Editing a nanobody against a Paenibacillus LexA-domain protein

The target is a LexA repressor DNA-binding domain-containing protein from Paenibacillus.

Target sequence: MKPITDKEKEVLEALIMIVARDHYPPTLRELAKEVGLSSTAVIHGLLERLEYKGYIQRGHNKPRALRVIKGVVDDIETTTAQEA

Starting nanobody, numbered sequentially: EVQLVESGGGLVQPGGSLRLSCAASGFTFSYWFMSWVRQAPGKGLEWIGRISVLGTKKYNPSLQSLVTISRDNSKNTLYLQMNSLRAEDTATYYCARDIGVRTIDMDYWGQGTTVTVSS

Predicted complex (target, then binder):
């Protein structure tokens, strides 16, 4: 599992829950607002790094094209629970 | 049907420790933020803290040194570890499914488990 920064983790965890809550992914603007970022450029950079690290997939030129890679949550949470 | 069932409450001596559990069913537990809230007799609700889907924890600053929240997604269970308990920690303790990201907003609640700290 590739390491992520605290900010990347914050964005990823928000994305996971929002999709579960709303049943469709947010736009970049909506996600930035949800996590308290004023700039869509900042959120774009974080998502680019998350995609490079294998946590998400992004579609380009279409709204709501964010997708969390299967199994990411279970792998992270299982590892964290063992350390606690 | 979403269900949250707290357990582990009871009588504990001052200075003691207690771990509460919250068993979740009827939803995909691992995709949701989860919160603990307590209500002392005759008082309002006091938010204790929450844990994100990836284990990020946030706590009420007034309780941060006394509590630790954890989750085990393989068991669909949320935990609250409480240490150095005092009489003022006597309350009913609830787990709740949290739908807020930067806000605290809960859509489903358990029925609660009672903790009594008696000197």
């Amino acid at each position: 599992m590739k390491p992520i920064t605290d900010k990347e983790k914050e964005v990823l965890e928000a994305l996971i829950m929002i999709v579960a809550r709303d049943h469709y992914p947010p736009t970049l603007r909506e996600l930035a607002k949800e996590v308290g970022l004023s700039s869509t450029a900042v959120i774009h950079g974080l998502l680019e790094r998350l995609e490079y690290k294998g946590y998400i997939q992004r579609g380009h030129n279409k709204p709501r094209a964010l997708r969390v890679i299967k199994g990411v949550v279970d792998d992270i949470e299982t590892t964290t629970a063992q350390e606690a | 049907e979403v269900q949250l069932v707290e357990s582990g409450g009871g009588l504990v001596q001052p200075g003691g420790s207690l771990r509460l559990s919250c068993a979740a069913s009827g939803f995909t537990f691992s995709y949701w933020f989860m919160s603990w809230v307590r209500q002392a007799p005759g008082k309002g609700l006091e938010w204790i803290g929450r844990i994100s889907v990836l284990g990020t924890k946030k706590y009420n600053p007034s309780l941060q040194s006394l509590v630790t929240i954890s989750r085990d997604n393989s068991k669909n269970t949320l935990y609250l570890q409480m240490n150095s308990l005092r009489a003022e920690d006597t309350a009913t303790y609830y787990c709740a499914r949290d739908i807020g990201v930067r806000t605290i907003d809960m859509d489903y609640w358990g029925q609660g488990t009672t903790v009594t700290v008696s000197s």

Nothing here is measured in a lab: structures and outcomes alike are computed predictions.

Problem 1. What happens to binding of the target when the binder carries Y31N+L54V?

Solution. Predicted binding deteriorates sharply. In the starting binder, Tyr31 of CDR1 rests on target Ile16, Ala20 and Val73, while Leu54 of CDR2 lies against target Lys9, Leu12, Glu13 and Ile76. The variant cannot be placed reliably, perhaps because both smaller side chains cover less nonpolar surface. The starting design remains the reference, the best design so far.

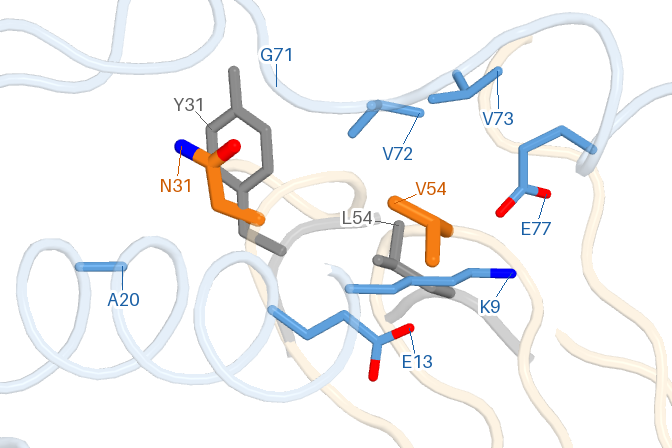
Y31N+L54V near target Lys9, Glu13, Ala20 and Val73, with old side chains gray, new ones orange and target residues blue. Dashes in these pictures mark polar contacts in a single prediction; the description keeps to bonds found in a majority of the models.

Problem 2. Evaluate F33M: better binder, worse binder, or equivalent?

Solution. A much worse binder is predicted, so the reference stands. The binder's Phe33, in CDR1, sits against target Glu13 and Met17; with methionine, no convincing complex forms. A flexible chain may be a poor substitute for a flat, rigid ring.

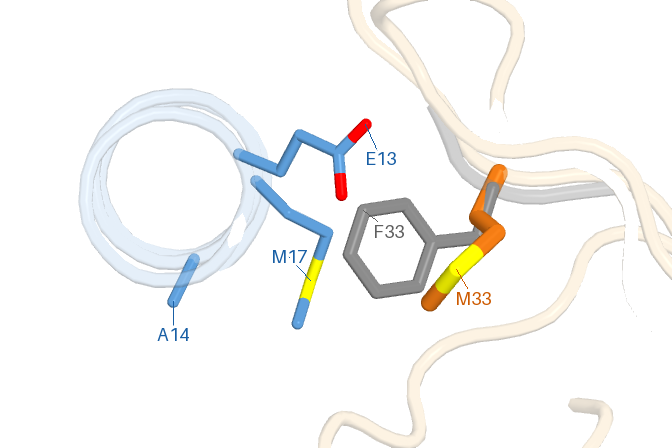
F33M beside target Glu13, Ala14 and Met17.

Problem 3. Categorise L54M+T56W+R102T: affinity-enhancing, affinity-reducing, or affinity-neutral?

Solution. Strongly affinity-reducing, as modelled, and the edits are dropped. Besides Leu54, they replace binder Thr56, which hydrogen-bonds to target Glu13, and CDR3's Arg102, which lies along target Glu34, Val35 and Gly36. Bulky tryptophan probably cannot mimic threonine's hydroxyl, but the variant's placement is uncertain and no edit is isolated.

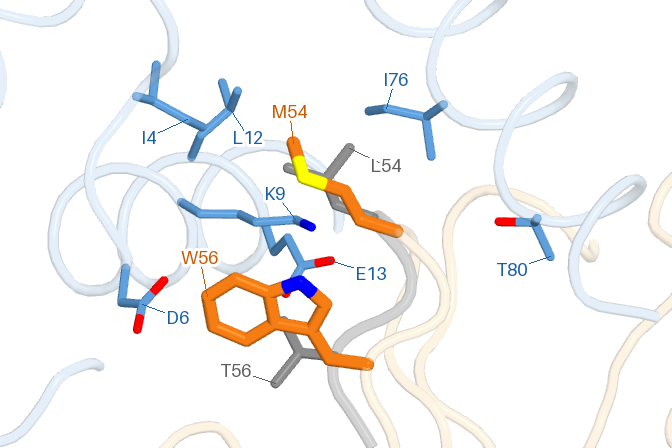
L54M and T56W near target Lys9, Leu12, Glu13 and Ile76.

Problem 4. Could you assess whether S30T+L54N+R102K makes a better or a worse binder?

Solution. A far worse one, by prediction, leaving the reference unchanged. No dependable binding mode emerges. Binder Ser30 only grazes target Val73, and lysine preserves the charge at binder position 102, so a plausible suspect is the polar asparagine where leucine meets target Leu12 and Ile76.

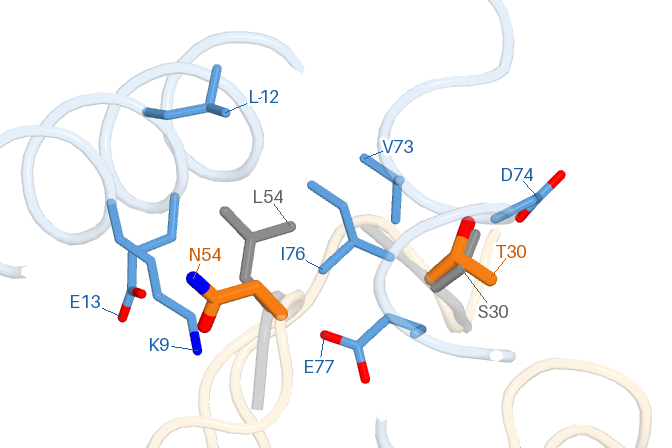
S30T and L54N, laid onto the reference pose, near target Leu12, Val73 and Ile76.

Problem 5. If we make F33Y, do we lose affinity?

Solution. No, predicted affinity rises, and this variant becomes the reference. The ring still touches target Glu13 and Met17, and tyrosine adds a hydrogen bond to the backbone of target Ala14. The backbones of binder Gly55 and Thr56 also gain hydrogen bonds to target Glu13, while binder Ser52 loses its own. Either the hydroxyl's bond or this rearrangement could explain the gain.

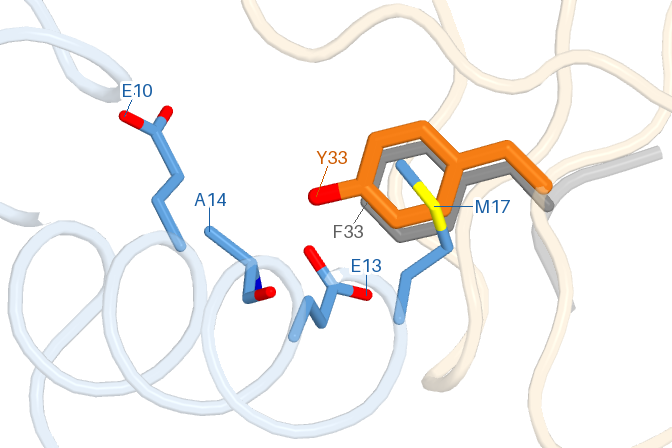
F33Y among target Glu10, Glu13, Ala14 and Met17.

Problem 6. What's the verdict on V53Q+L54F+D105R?

Solution. Favourable: modelled binding improves, and all three edits enter the reference. Binder Gln53 trades valine's contacts with target Ile16 and Val73 for a hydrogen bond to the backbone of target Glu13. Binder Phe54 lacks leucine's backbone hydrogen bonds but reaches target Ile16 as well as Leu12 and Ile76, possibly filling that nonpolar patch better. Binder Arg105 lands near the like-charged target Arg21, which offers no obvious benefit. The credit cannot be divided.

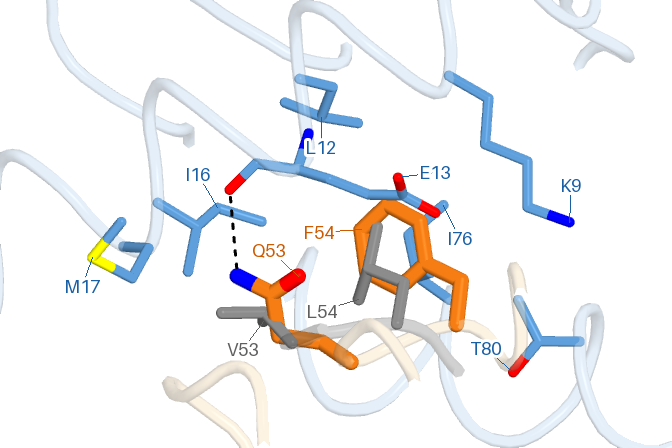
V53Q and L54F near target Leu12, Glu13, Ile16 and Ile76.

Problem 7. What happens to binding when the binder carries R102H?

Solution. Binding is predicted to stay level, and the reference keeps arginine. Histidine still touches target Val35 and Gly36, and its backbone hydrogen-bonds to that of target Glu34. A full positive charge seems unnecessary here.

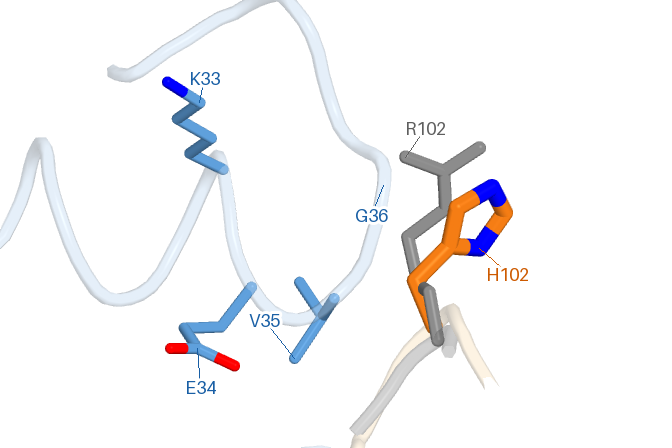
R102H beside target Glu34, Val35 and Gly36.

Problem 8. Evaluate Y31N+Y33F+Q53L: better binder, worse binder, or equivalent?

Solution. A worse binder in the prediction, so it is set aside. Binder Asn31 keeps target Ile16 but no longer reaches Ala20 or Val73. Binder Phe33 and Leu53 give up hydrogen bonds to the target backbone at Ala14 and Glu13, and binder Thr56 loses its bond to target Glu13. Any of these losses may contribute.

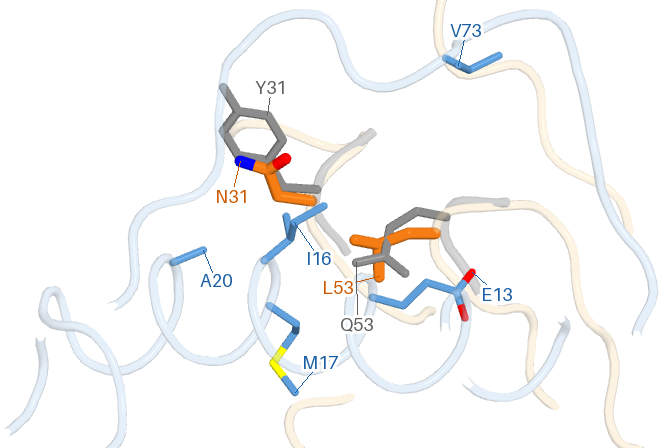
Y31N and Q53L near target Glu13, Ile16, Ala20 and Val73.

Problem 9. Is Y33I+G100V affinity-enhancing, affinity-reducing, or affinity-neutral?

Solution. Severely affinity-reducing, as computed; the reference stands. The binder loses the ring that meets target Glu13 and Met17, and CDR3's Gly100, which just brushes that methionine, gains a branched side chain. The missing ring or a stiffer loop could be responsible, but there is no trustworthy complex to inspect.

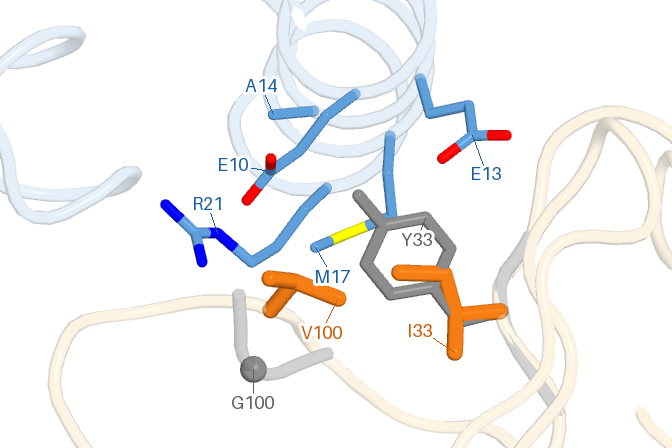
Y33I+G100V, laid onto the reference pose, near target Glu13, Met17 and Arg21.

Problem 10. Would you judge that W32Y+I99E+R105Y makes a better or a worse binder?

Solution. A much worse binder is expected, and nothing carries forward. Binder Trp32 spans target Met17, Ala20 and Arg21, whereas tyrosine holds only Ala20, with a hydrogen bond to its backbone. Binder Tyr33 also loses target Met17. Binder Glu99 keeps isoleucine's contacts with target Arg21 without forming a salt bridge, and binder Tyr105 makes no lasting contact. Uncovering the methionine may outweigh any relief of charge repulsion.

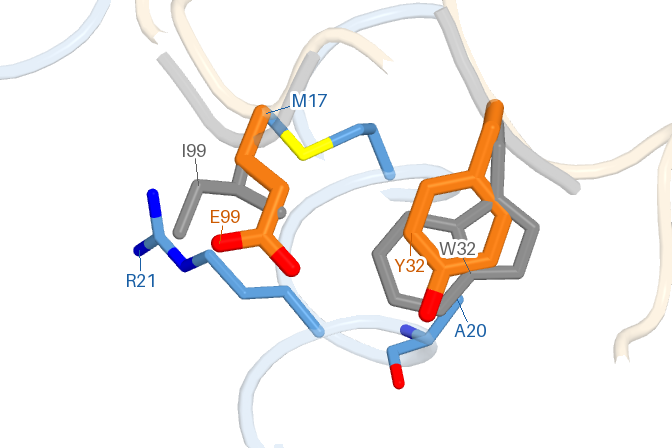
W32Y and I99E beside target Met17, Ala20 and Arg21.

Problem 11. If we make Y33F+F54Y+T56D, do we lose affinity?

Solution. Yes, predicted affinity falls, and the reference is kept. Binder Phe33 loses the bond to target Ala14, while binder Tyr54 gains one to the backbone of target Val72 but leaves Ile16. Binder Asp56 forms a salt bridge with target Lys9, yet puts a negative charge beside target Glu13, threonine's former hydrogen-bond partner. That repulsion may outweigh the new bonds.

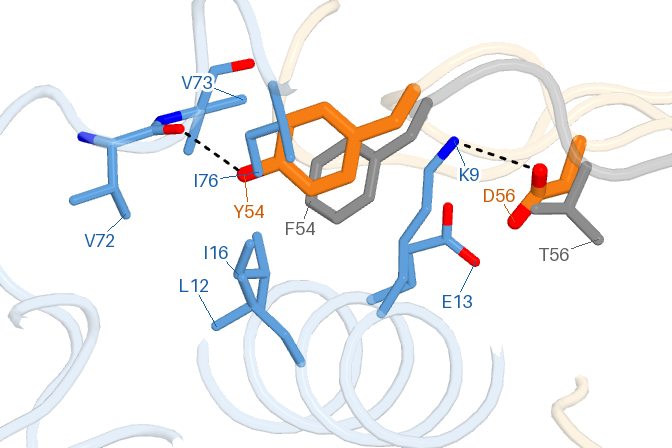
F54Y and T56D near target Lys9, Glu13, Ile16 and Val72.

Problem 12. What's the verdict on Q53K+D98F?

Solution. Unfavourable, with weaker predicted binding, so neither edit stays. Binder Lys53 gains a salt bridge to target Glu77 but forfeits glutamine's bond to the backbone of target Glu13. Binder Thr56 also releases that glutamate, and binder Phe54 leaves target Ile16. Binder position 98 only skims target Met17 either way. The salt bridge may not repay the disturbance to CDR2.

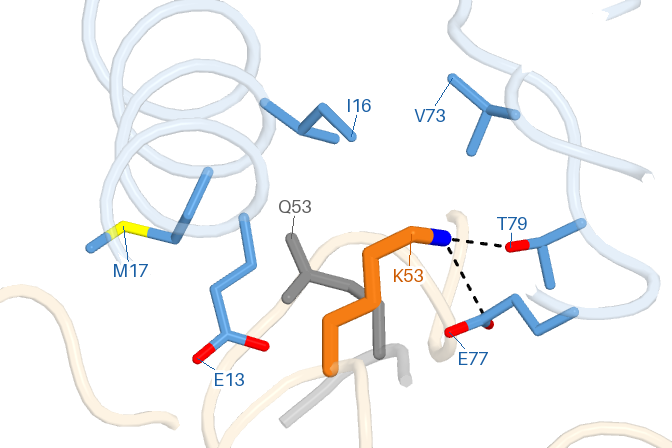
Q53K near target Glu13, Ile16 and Glu77.

Problem 13. What happens to binding when the binder carries I99L+G100I?

Solution. Computed binding deteriorates greatly, and the reference holds. Binder Leu99 keeps the packing and backbone hydrogen bond with target Arg21, and binder Ile100 makes only glancing contacts. However, binder Val101 loses target Ile18, and binder Tyr33 its bond to target Ala14. As with G100V, replacing glycine may distort CDR3, though neither edit is tested alone.

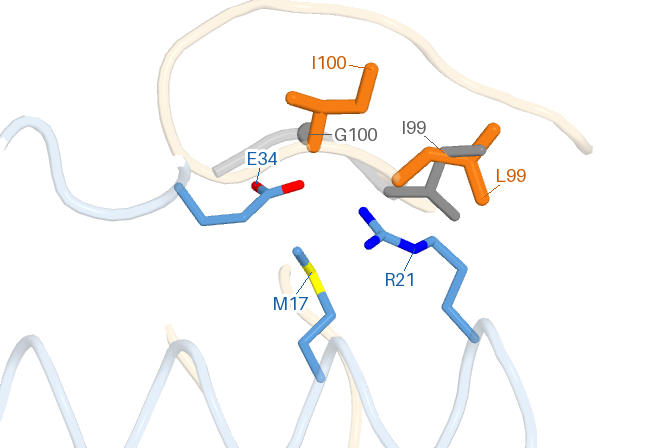
I99L+G100I near target Met17, Arg21 and Glu34.

Problem 14. Evaluate Y31A+Y33K+F54Y: better binder, worse binder, or equivalent?

Solution. A far worse binder, as predicted, and it is discarded. The variant finds no clear seat on the target. Alanine removes the ring covering target Ile16, Ala20 and Val73, lysine replaces the ring on target Met17, and tyrosine adds a hydroxyl to the ring by target Leu12. Losing two aromatic surfaces is a plausible cause.

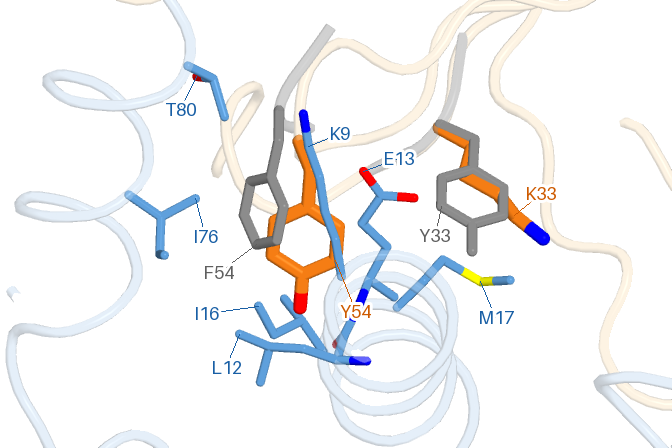
Y33K and F54Y, laid onto the reference pose, near target Leu12, Glu13 and Met17.

Problem 15. Categorise Y31R+S52T: affinity-enhancing, affinity-reducing, or affinity-neutral?

Solution. Affinity-enhancing, by prediction, and both edits join the reference. Binder Arg31 gives up target Ala20 and Val73 but keeps Ile16 and forms a salt bridge with Glu77; its long chain and charged tip appear to suit this mixed surface. Binder Thr52 hydrogen-bonds to target Glu13 as serine does. Binder Ser30, Gln53 and Lys57 also gain contacts with target Ile76, Ile16 and Gln82, respectively. The two edits' contributions are not separated.

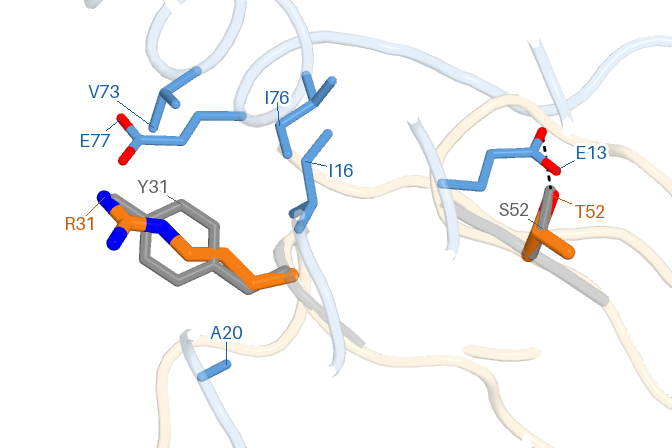
Y31R+S52T near target Glu13, Ile16 and Glu77.

Problem 16. Could you assess whether I99V+M106L makes a better or a worse binder?

Solution. Neither; predicted binding stays comparable, and the reference is unchanged. Binder Val99 preserves the packing and backbone hydrogen bond with target Arg21, suggesting that a smaller branched side chain suffices. Binder position 106 has no stable target contact before or after.

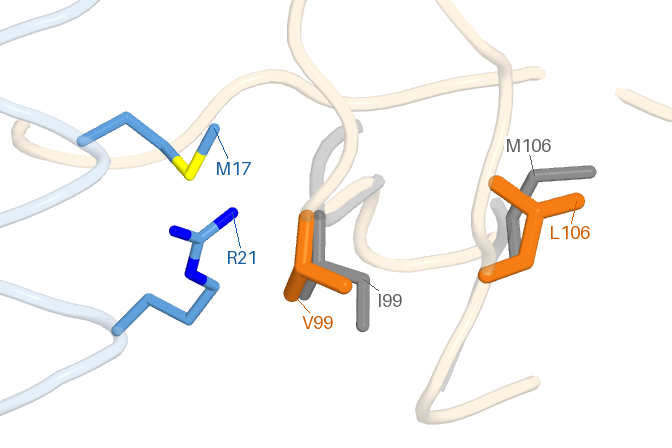
I99V+M106L with target Met17 and Arg21.

Problem 17. If we make Y33F, do we lose affinity?

Solution. No, modelled affinity is about the same, and tyrosine stays in the reference. Phenylalanine loses the bond to target Ala14 but still covers Glu13 and Met17. The hydroxyl that helps in Problem 5 is dispensable here, perhaps because the edits adopted since then steady the interface.

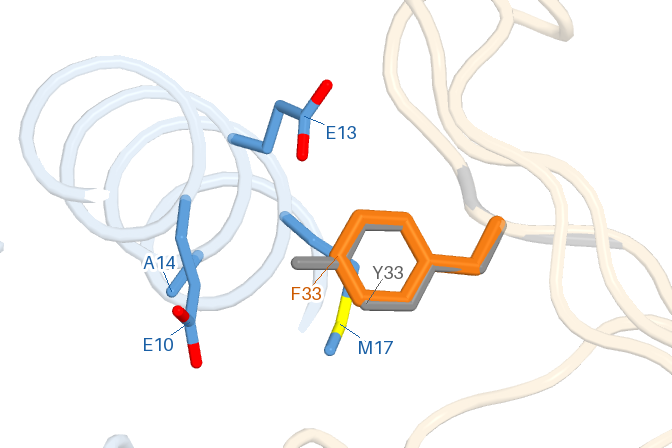
Y33F among target Glu13, Ala14 and Met17.

Problem 18. What's the verdict on K58T?

Solution. Neutral: predicted binding is essentially unchanged, and the edit is not adopted. Neither residue at this CDR2 position engages the target consistently. Binder Lys57 loses its hydrogen bond to the backbone of target Gln82, as it does with I99V+M106L, so that bond probably matters little.

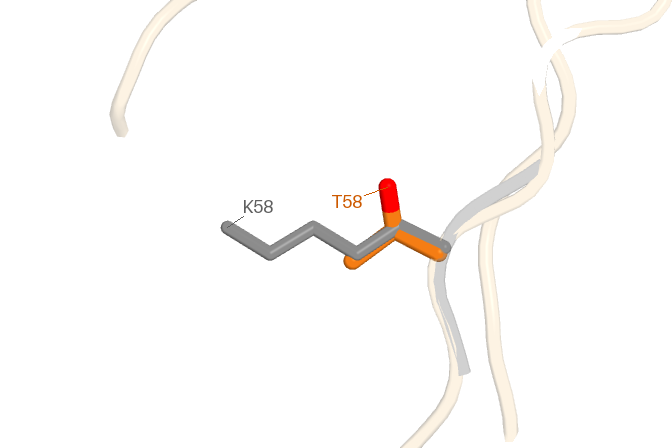
K58T, with no target residue close enough to draw.

Problem 19. What happens to binding when the binder carries R31Y+I51L+I99L?

Solution. Predicted binding deteriorates steeply, and the reference stands. Binder Tyr31 regains target Ala20 and Val73 but loses the salt bridge to Glu77. Binder Leu51 loses a faint touch on target Ala81, while binder Leu99 still holds target Arg21. Contacts from binder Ser30 to target Ile76 and binder Asp72 to target Thr80 also vanish. Since tyrosine serves in earlier references, the contacts do not fully explain so large a drop.

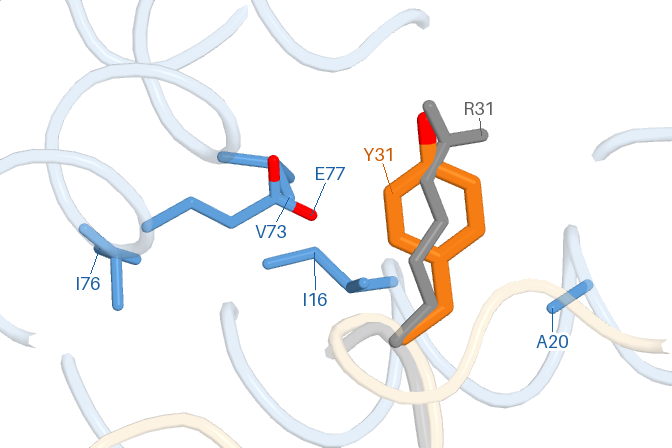
R31Y near target Ile16, Ala20, Val73 and Glu77.

The best design is the variant from Problem 15, carrying Y31R+F33Y+S52T+V53Q+L54F+D105R. Its interface is modelled with confidence, and it is predicted to bind far better than the start.

Final sequence: EVQLVESGGGLVQPGGSLRLSCAASGFTFSRWYMSWVRQAPGKGLEWIGRITQFGTKKYNPSLQSLVTISRDNSKNTLYLQMNSLRAEDTATYYCARDIGVRTIRMDYWGQGTTVTVSS

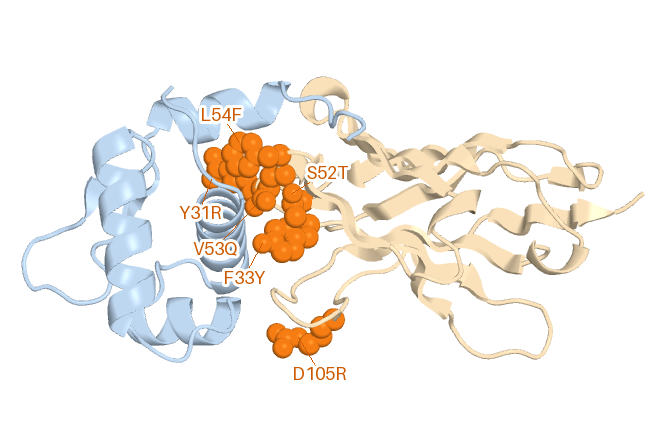
The whole final complex, target pale blue and binder pale orange, with side chains that differ from the start as orange spheres.

The predictions favor a binder that covers the target helix from Lys9 to Arg21 with aromatic rings: Trp32 over target Met17, Ala20 and Arg21, tyrosine or phenylalanine at binder position 33 against target Glu13 and Met17, and binder Phe54 on target Leu12, Ile16 and Ile76. Around target Glu13 they favor neutral hydrogen-bond donors, the binder's Thr52, Gln53 and Thr56, with binder Arg31 reaching target Glu77. In CDR3, isoleucine or valine at 99 suits target Arg21, Val101 fits by target Ile18 and Val35, and binder position 102 accepts arginine or histidine.

The predictions disfavor a nonaromatic residue at binder position 33. On the weaker evidence of combined edits, they also disfavor small side chains at 31, shrinking Trp32, small or polar replacements at 54, acidic or bulky ones at 56, leucine at 99, and branched residues in place of Gly100.